Nanobody variants against a probable bacterial cytosol aminopeptidase

The starting design was a nanobody (VHH) that sat against a mostly helical patch of a probable cytosol aminopeptidase from bacteria. All structures and binding outcomes here were computed, and none was measured in an assay.

Target sequence: MMTMKCDMGGAAAVIGAMSVLKDLGVGCRVRAFVPMTDNMLGGDATRPGDVLKIRNGKTIEVLNTDAEGRLILADALSLASEAKPDAMIDLATLTGACMVALGPKIAGLMGNNDSWIEQIEAASDLTGERVWHLPLPADYRKQVESSVADMKNIGGPHGGALTAGLILQEFVADGIPWAHLDIAGPAFTDSDDAEITKGGTGFGVRLLAELAANFSAP

Starting nanobody: QVQLAESGGGLVQAGGSLRLSCAASGRTSSLATMGWFRQAPGKERDFVAGIAVSTGRLYYADSVKGRFTITRDNYKNTLYLQMDSLKPEDTAVYYCKGVTKDPRTGYRTAVWGQGTLVTVSS

The predicted pose of the binder on its target:
Amino acid sequence: MMTMKCDMGGAAAVIGAMSVLKDLGVGCRVRAFVPMTDNMLGGDATRPGDVLKIRNGKTIEVLNTDAEGRLILADALSLASEAKPDAMIDLATLTGACMVALGPKIAGLMGNNDSWIEQIEAASDLTGERVWHLPLPADYRKQVESSVADMKNIGGPHGGALTAGLILQEFVADGIPWAHLDIAGPAFTDSDDAEITKGGTGFGVRLLAELAANFSAP
Amino acid sequence: QVQLAESGGGLVQAGGSLRLSCAASGRTSSLATMGWFRQAPGKERDFVAGIAVSTGRLYYADSVKGRFTITRDNYKNTLYLQMDSLKPEDTAVYYCKGVTKDPRTGYRTAVWGQGTLVTVSS
């Protein structure tokens, strides 16, 4: 049972459908979708060249089995979209490219709605859990085009954090404000410090708690 | 460079009210977010209330909702915290935090005031 470290990053995703609760009741309610690696793989491991059908009906050509996190998250985003939330956020230790670009202390923030991004940046400012807003450039979408599926699970050699975000965006239903936090850098530390022990940092917990507690529909 | 100076702390009886001020000076046009934090003896610094400067969106800790009101005077570049229905557990040093955003790079940098003591007696 060694999925618990990744599940601390997935615990931040526990708040990832936080506005769905407005649809089900009053105030800010959070609906969480925690994809487990064992749940997504079933009896069959994915292989290079496989074409997978995601919950929303879109297909992905698997060209890199090490990039399976985005396949798992695609199902979760598709499921969360069915609840028609007021906003969505996902957190994942998704790309090494994000860690290379931003280092070990800053998460990459991407999304489709400026008001939602501004809310998240303010929560980041108030909690000190640092984010950096990265673009989702439409012209990078061609890097993930597939001849046999709706898209590939990887892009070219450059801009991997951005192309991963573009893949995830395809599984968010139209009109839903959505943000993605790539926490690959800040999710772990290889040193002890006064606030953090070596290993999982719990990055995102304070940010998401602040965001949920003071949520305003984008 | 932004500098923050808090004022308005003091001694007040439980159930009373107090208004804190945080005057911002320097390159205040770069402020993206401002907030109040507090630190009781032997405790970590806790969030109290915040404001997103550009949108005016307000943020409150659950423990102060309905009792505290954050406001900002954009003309004076001053952040206020109106504290009503004060309780002994509100006793702390209160700090103003500002987060600036560099217009060229987008980098965000935290700046803190010196703090002002609030003591609520029973």
């Amino acid at each position: 049972m060694m999925t618990m470290k990744c599940d601390m990053g997935g615990a931040a995703a526990v708040i990832g459908a936080m506005s769905v609760l407005k649809d089900l009741g009053v105030g800010c309610r959070v609906r969480a979708f925690v994809p487990m690696t064992d749940n997504m793989l079933g009896g069959d491991a994915t292989r290079p060249g496989d074409v997978l059908k995601i919950r929303n009906g879109k297909t992905i050509e698997v060209l890199n089995t090490d990039a399976e996190g985005r396949l798992i998250l695609a199902d979760a985003l598709s499921l969360a979209s069915e609840a028609k939330p007021d906003a969505m956020i996902d957190l994942a230790t998704l790309t090494g490219a994000c860690m290379v670009a931003l280092g070990p202390k800053i998460a990459g923030l991407m999304g489709n709605n400026d008001s939602w991004i501004e809310q998240i940046e303010a929560a980041s400012d108030l909690t000190g859990e640092r984010v950096w807003h990265l673009p989702l450039p439409a012209d990078y979408r061609k890097q993930v085009e597939s001849s046999v599926a709706d898209m590939k699970n990887i892009g070219g050699p450059h801009g991997g954090a951005l192309t991963a975000g573009l893949i995830l965006q395809e599984f968010v239903a139209d009109g839903i404000p959505w943000a993605h936090l790539d926490i690959a850098g800040p999710a772990f530390t290889d040193s002890d410090d006064a606030e953090i022990t070596k290993g999982g940092t719990g990055f995102g917990v304070r940010l998401l708690a602040e965001l949920a507690a003071n949520f305003s529909a984008p | 460079q932004v500098q923050l100076a808090e004022s308005g702390g003091g001694l007040v009886q439980a159930g009373g009210s107090l208004r804190l001020s945080c005057a911002a000076s320097g390159r205040t046009s770069s402020l993206a977010t401002m907030g109040w934090f507090r630190q009781a003896p032997g405790k970590e610094r806790d969030f109290v209330a915040g404001i997103a400067v550009s949108t005016g969106r307000l943020y409150y800790a659950d423990s102060v909702k309905g009792r505290f009101t954050i406001t900002r005077d954009n003309y004076k570049n001053t952040l206020y915290l109106q504290m009503d229905s004060l309780k002994p557990e509100d006793t702390a040093v209160y700090y103003c935090k500002g987060v600036t955003k560099d217009p060229r790079t987008g980098y965000r940098t935290a700046v803190w005031g010196q703090g002002t003591l609030v003591t609520v007696s029973s």

Residues are numbered sequentially along each chain, not by an antibody scheme. Target Asp125 was surrounded by binder Thr33 from CDR1 and Lys97, Val99 and Arg108 from CDR3. The neighbouring target Leu126 lay against binder Thr33, Phe37, Phe47 and Tyr59. Binder Tyr60 and Lys65 hydrogen-bonded to target Asn214 and Ala213, respectively, and binder Tyr107 rested on target Trp132. Each variant was compared with the best design so far, called the parent sequence.

1. R57N replaced a CDR2 arginine that lay against target Gln119 and Ser216. The change seemed to matter little for predicted binding, and the parent sequence was kept. Asn57 only grazed those residues, suggesting that the arginine's contacts had contributed little.

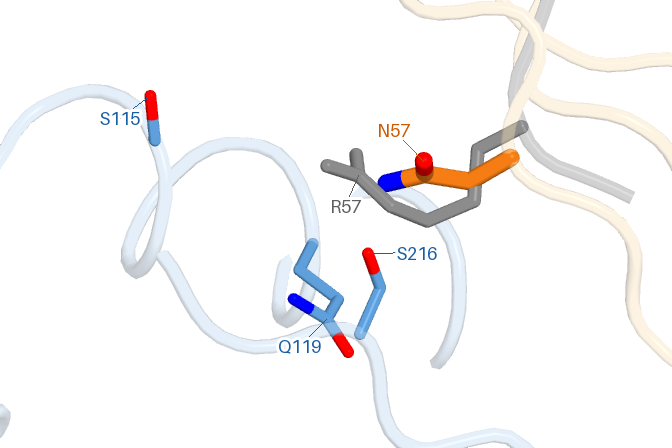
R57N near target Ser115, Gln119 and Ser216, with the old side chain gray, the new one orange and target residues blue. The close-ups each come from a single predicted structure, whose polar contacts are dashed; a bond that most other predictions lack is treated as absent in the text.

2. Y59Q removed a CDR2 ring that spanned target Ala122, Leu126, Glu210 and Asn214. As modeled, it appeared to impair binding severely and was dropped. No reliable pose emerged, perhaps because a flexible, polar glutamine could not cover the nonpolar surface under the ring.

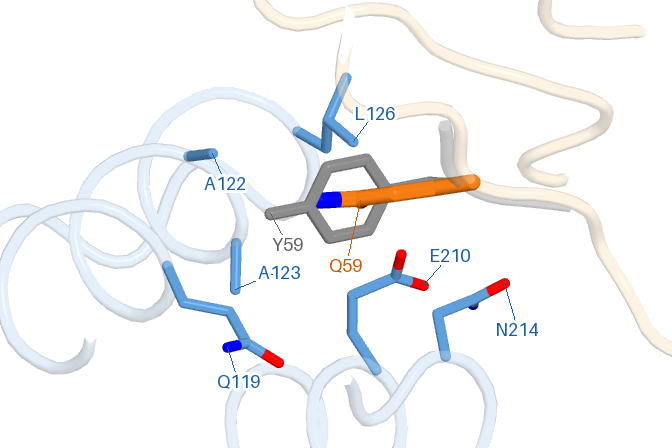
Y59Q with target Gln119, Ala122, Ala123, Leu126, Glu210 and Asn214.

3. G50W and V99I enlarged two binder residues: Gly50 in CDR2, which hardly reached target Leu126, and Val99, which rested on target Asp125. The predicted affinity trailed that of the parent sequence by a wide margin, and the pair was set aside. The nanobody could not be placed with any certainty. The added bulk may have disturbed the fit, but neither change was tested alone on this parent sequence.

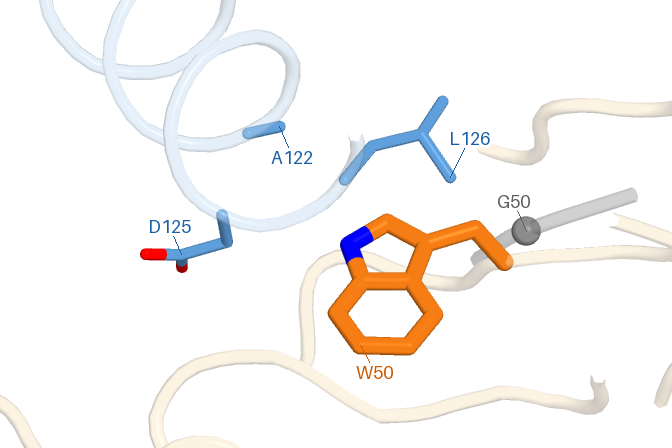
G50W with target Ala122, Asp125 and Leu126.

4. A32L and R108K altered binder Ala32 in CDR1, which brushed target Asp125, and Arg108, which formed salt bridges with target Glu121 and Asp125. This variant was expected to bind far less tightly than the parent sequence and was not kept. Its pose was uncertain. Lysine retains the charge but lacks arginine's broad hydrogen-bonding group, although the larger leucine could also have been responsible.

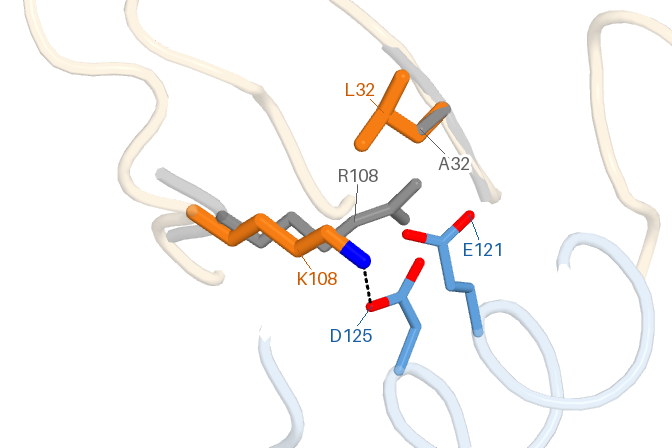
R108K and A32L with target Glu121 and Asp125.

5. L58N put an amide in place of a CDR2 leucine that scarcely met target Asn214. It seemed to make little difference to computed binding, so the parent sequence stood. Asn58 made equally faint contact, as might be expected of a side chain at the margin of the interface.

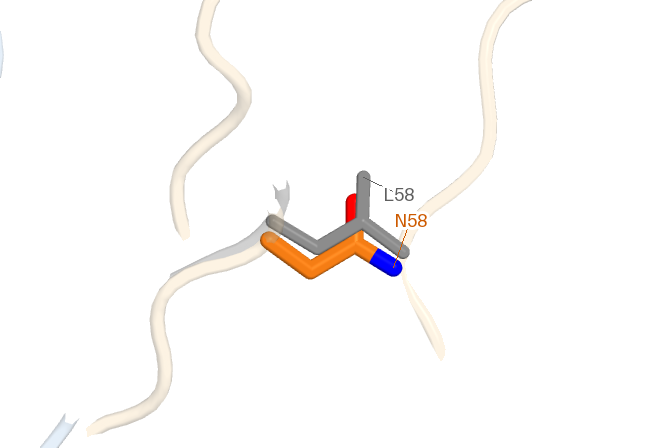
L58N, with no target residue close enough to be drawn.

6. T33S removed a methyl group from binder Thr33, which hydrogen-bonded to target Asp125 and lay against both it and Leu126. In the model this appeared to weaken binding greatly, and threonine stayed. No dependable pose was found. Since serine keeps the hydroxyl, the methyl may have helped to orient that group or to fill space beside it.

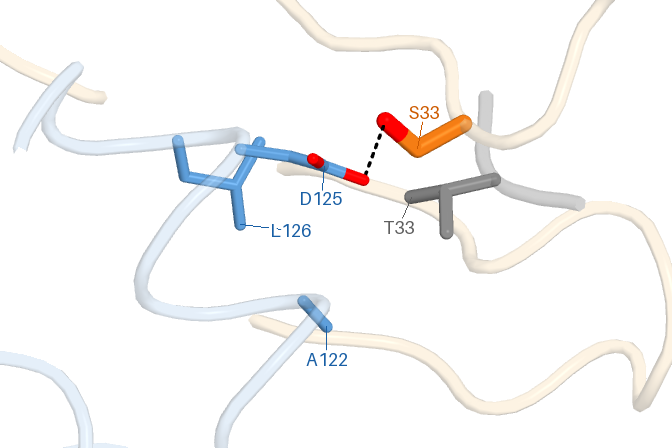
T33S with target Ala122, Asp125 and Leu126.

7. K97T shortened the CDR3 lysine that donated a hydrogen bond to the backbone of target Asp125. The computed affinity fell far below that of the parent sequence, and the change was discarded. The complex had no well-defined arrangement. A short, branched threonine may have lacked the reach or charge suited to this acidic region.

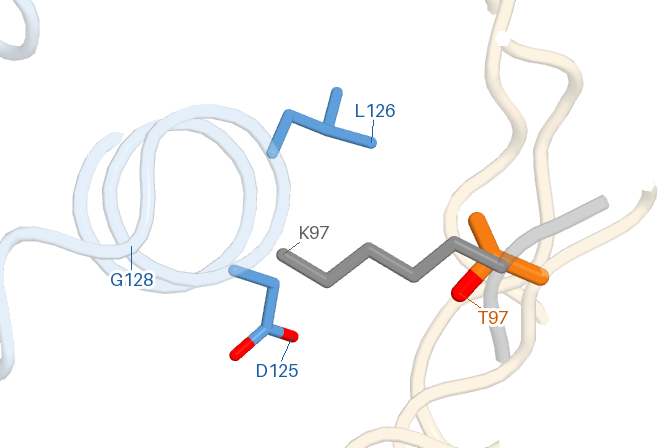
K97T with target Asp125, Leu126 and Gly128.

8. G106L added a side chain to a CDR3 glycine that just skimmed target Trp132. The variant was predicted to bind about as well as the parent sequence, which was retained. Leu106 did settle against Trp132, but the extra contact apparently brought no net benefit.

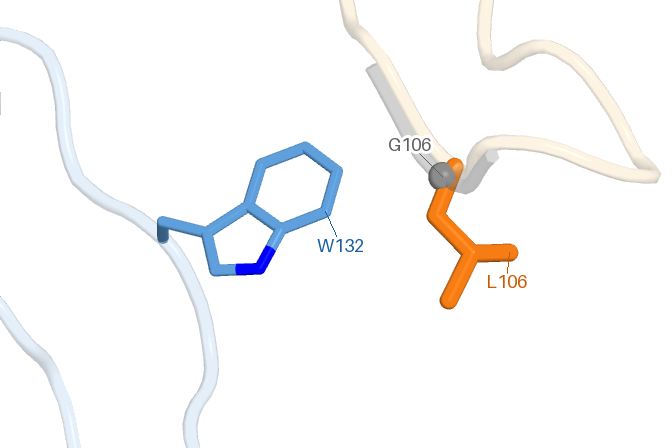
G106L beside target Trp132.

9. R108Y exchanged the binder arginine paired with target Glu121 and Asp125 for a neutral aromatic residue. It seemed to hurt predicted binding badly and was dropped. There was no trustworthy pose to inspect, but tyrosine cannot form salt bridges, and their loss was the likely cause.

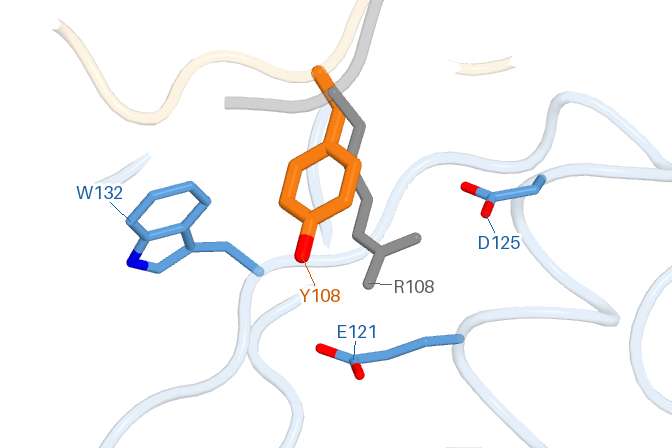
R108Y laid onto the earlier design's pose, with target Glu121, Asp125 and Trp132.

10. G106N placed a polar side chain at the binder glycine bordering target Trp132. Modeled binding appeared essentially unaffected, and glycine was kept. Asn106 leaned on Trp132 much as leucine had, suggesting a tolerant position with little to gain.

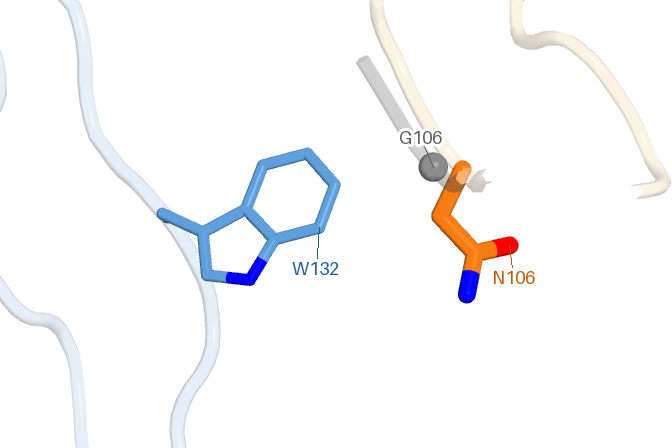
G106N beside target Trp132.

11. R57F and V99I changed binder Arg57, which lay along target Gln119 and Ser216, and Val99, which touched target Asp125. The predicted affinity exceeded that of the parent sequence, and both changes were carried forward. Phe57 and Ile99 kept the same partners, while binder Tyr59 gained a hydrogen bond to the backbone of target Gln119 and a contact with Ala123. The pair may have seated CDR2 more snugly on the helix, though neither change could be credited alone.

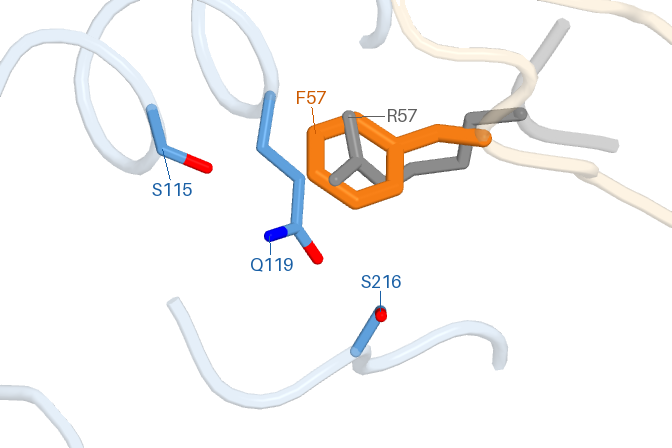
R57F with target Ser115, Gln119 and Ser216.

12. T55S trimmed a CDR2 threonine that rested on target Glu118 in the new parent sequence. The variant was expected to bind more tightly and became the parent sequence. Ser55 made no persistent contact with the target, so the contacts did not explain the gain.

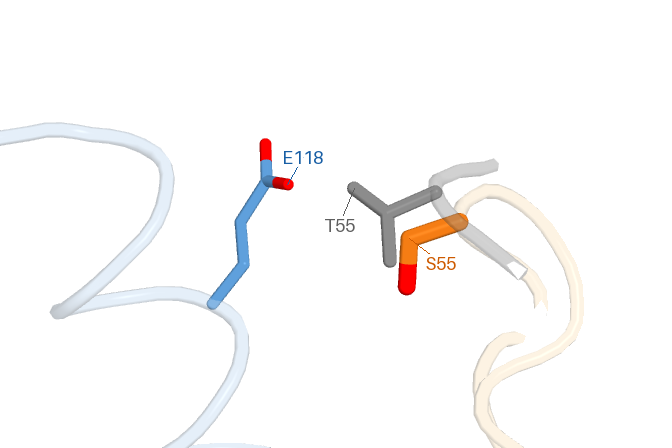
T55S near target Glu118.

13. Y59H put a smaller ring in place of binder Tyr59, which now hydrogen-bonded to the backbone of target Gln119 and covered Ala122, Ala123, Leu126 and Asn214. It seemed to do great harm to computed binding and was rejected. His59 touched target Leu126, Glu210 and Asn214 and hydrogen-bonded to Glu210, but it lost Gln119 and both alanines. Binder Phe47 also came away from target Glu210. The new hydrogen bond apparently could not make up for tyrosine's reach.

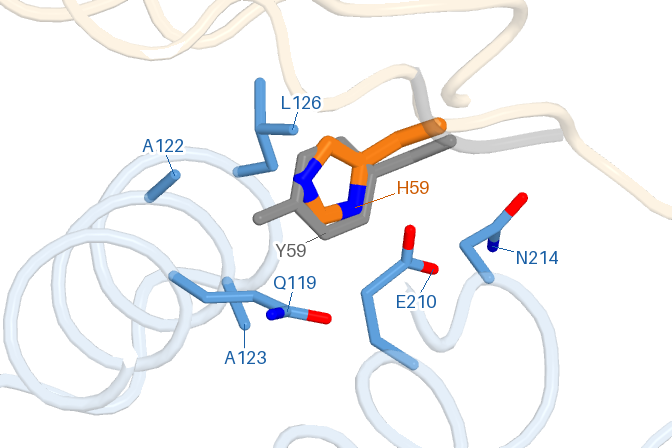
Y59H with target Gln119, Ala122, Ala123, Leu126, Glu210 and Asn214.

14. G50D and K97P replaced binder Gly50, in faint contact with target Leu126, and Lys97, bonded to the backbone of target Asp125. Modeled together, they appeared to impair binding heavily, and neither was kept. No credible pose resulted. Aspartate may have been repelled by the acidic surface, or proline may have distorted the base of CDR3, and the two effects could not be separated.

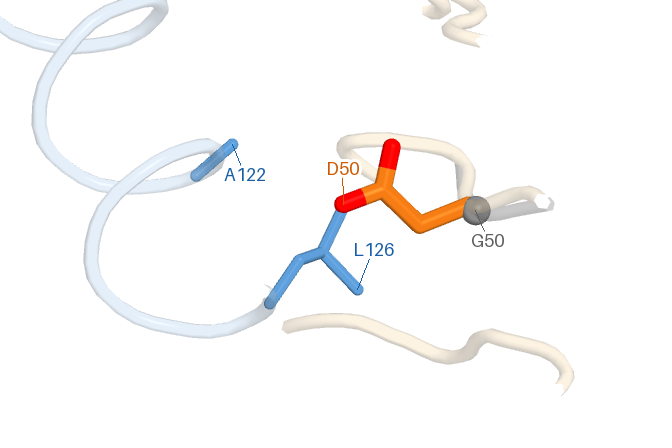
G50D laid onto the earlier design's pose, with target Ala122 and Leu126.

15. F57Y and Y59R added a hydroxyl to the binder ring lying on target Gln119 and Ser216, and replaced the tyrosine that stretched from target Gln119 to Leu126 and Asn214. The expected affinity lagged far behind that of the parent sequence, which stayed in place. The binding geometry was unresolved. Earlier results at position 59 made loss of that tyrosine the likelier cause, but F57Y was not isolated.

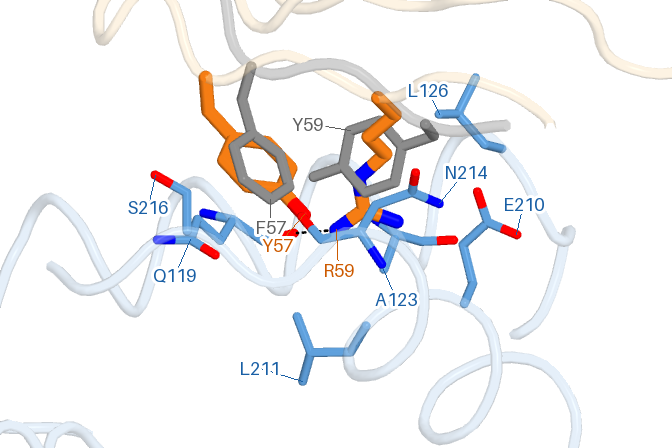
Y59R and F57Y with target Gln119, Ala123, Leu126, Glu210, Leu211, Asn214 and Ser216.

16. G50W, this time alone, put an indole where binder Gly50 had only brushed target Leu126. The variant was predicted to bind more tightly than the parent sequence and was adopted. Trp50 hydrogen-bonded to the backbone of target Ala122 and lay over Asp125 and Leu126, probably filling space that glycine had left open. Binder Phe57 gained contact with target Ser115, and binder Tyr59 regained target Glu210. In exchange, binder Thr33 left target Leu126, and binder Arg108 stopped packing against target Glu121 while keeping the salt bridge. Binder Lys97 lost its hydrogen bond, so that bond alone may not explain the K97T result. Trp50 and Ile99 had fared poorly together in variant 3, which suggests that Phe57, Ser55 or both allowed the tryptophan to fit.

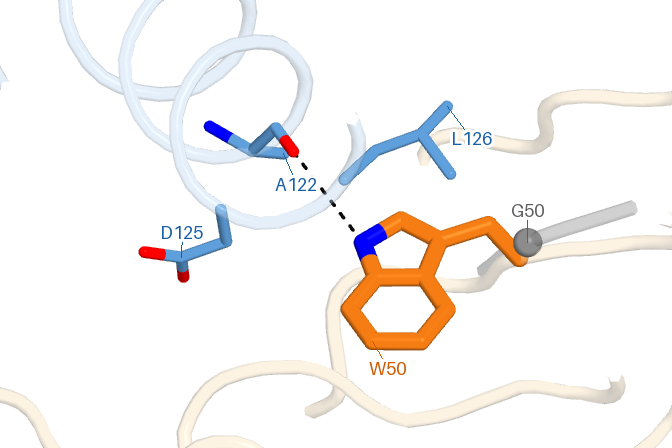
G50W with target Ala122, Asp125 and Leu126.

The best design was variant 16, carrying G50W, T55S, R57F and V99I. Its predicted binding was far better than that of the starting design, although the modeled interface was only moderately certain.

Final nanobody: QVQLAESGGGLVQAGGSLRLSCAASGRTSSLATMGWFRQAPGKERDFVAWIAVSSGFLYYADSVKGRFTITRDNYKNTLYLQMDSLKPEDTAVYYCKGITKDPRTGYRTAVWGQGTLVTVSS

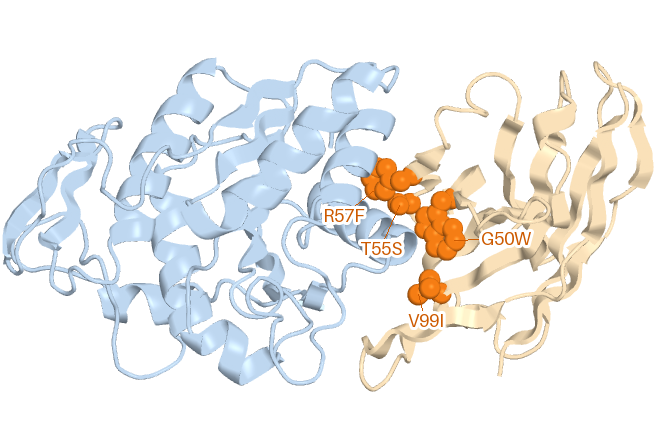
The whole final complex, with the target pale blue, the binder pale orange and the side chains that differ from the start as orange spheres.

The predictions favor a binder that covers target Ala122, Ala123 and Leu126 with aromatic side chains and supplies polar partners for Glu121 and Asp125. On the binder, that means tyrosine at 59 for its ring and hydroxyl, threonine at 33 for a hydrogen bond with close packing, and arginine at 108 for salt bridges. Framework Phe47, Tyr60 and Lys65 extended the interface toward target Glu210, Asn214 and Ala213, but were never varied. Binder Phe57 and Ile99 were favored as a pair, serine was preferred to threonine at 55, and Trp50 helped once all three were present.

The predictions argue against replacing binder Tyr59, Thr33, Lys97 or Arg108, and even the conservative T33S and Y59H were costly. Binder positions 58 and 106 tolerated the changes tried, but added contact with target Trp132 brought no predicted gain. Bulk at position 50 should be judged together with the rest of CDR2, since the same tryptophan appeared in both a much poorer variant and the best one.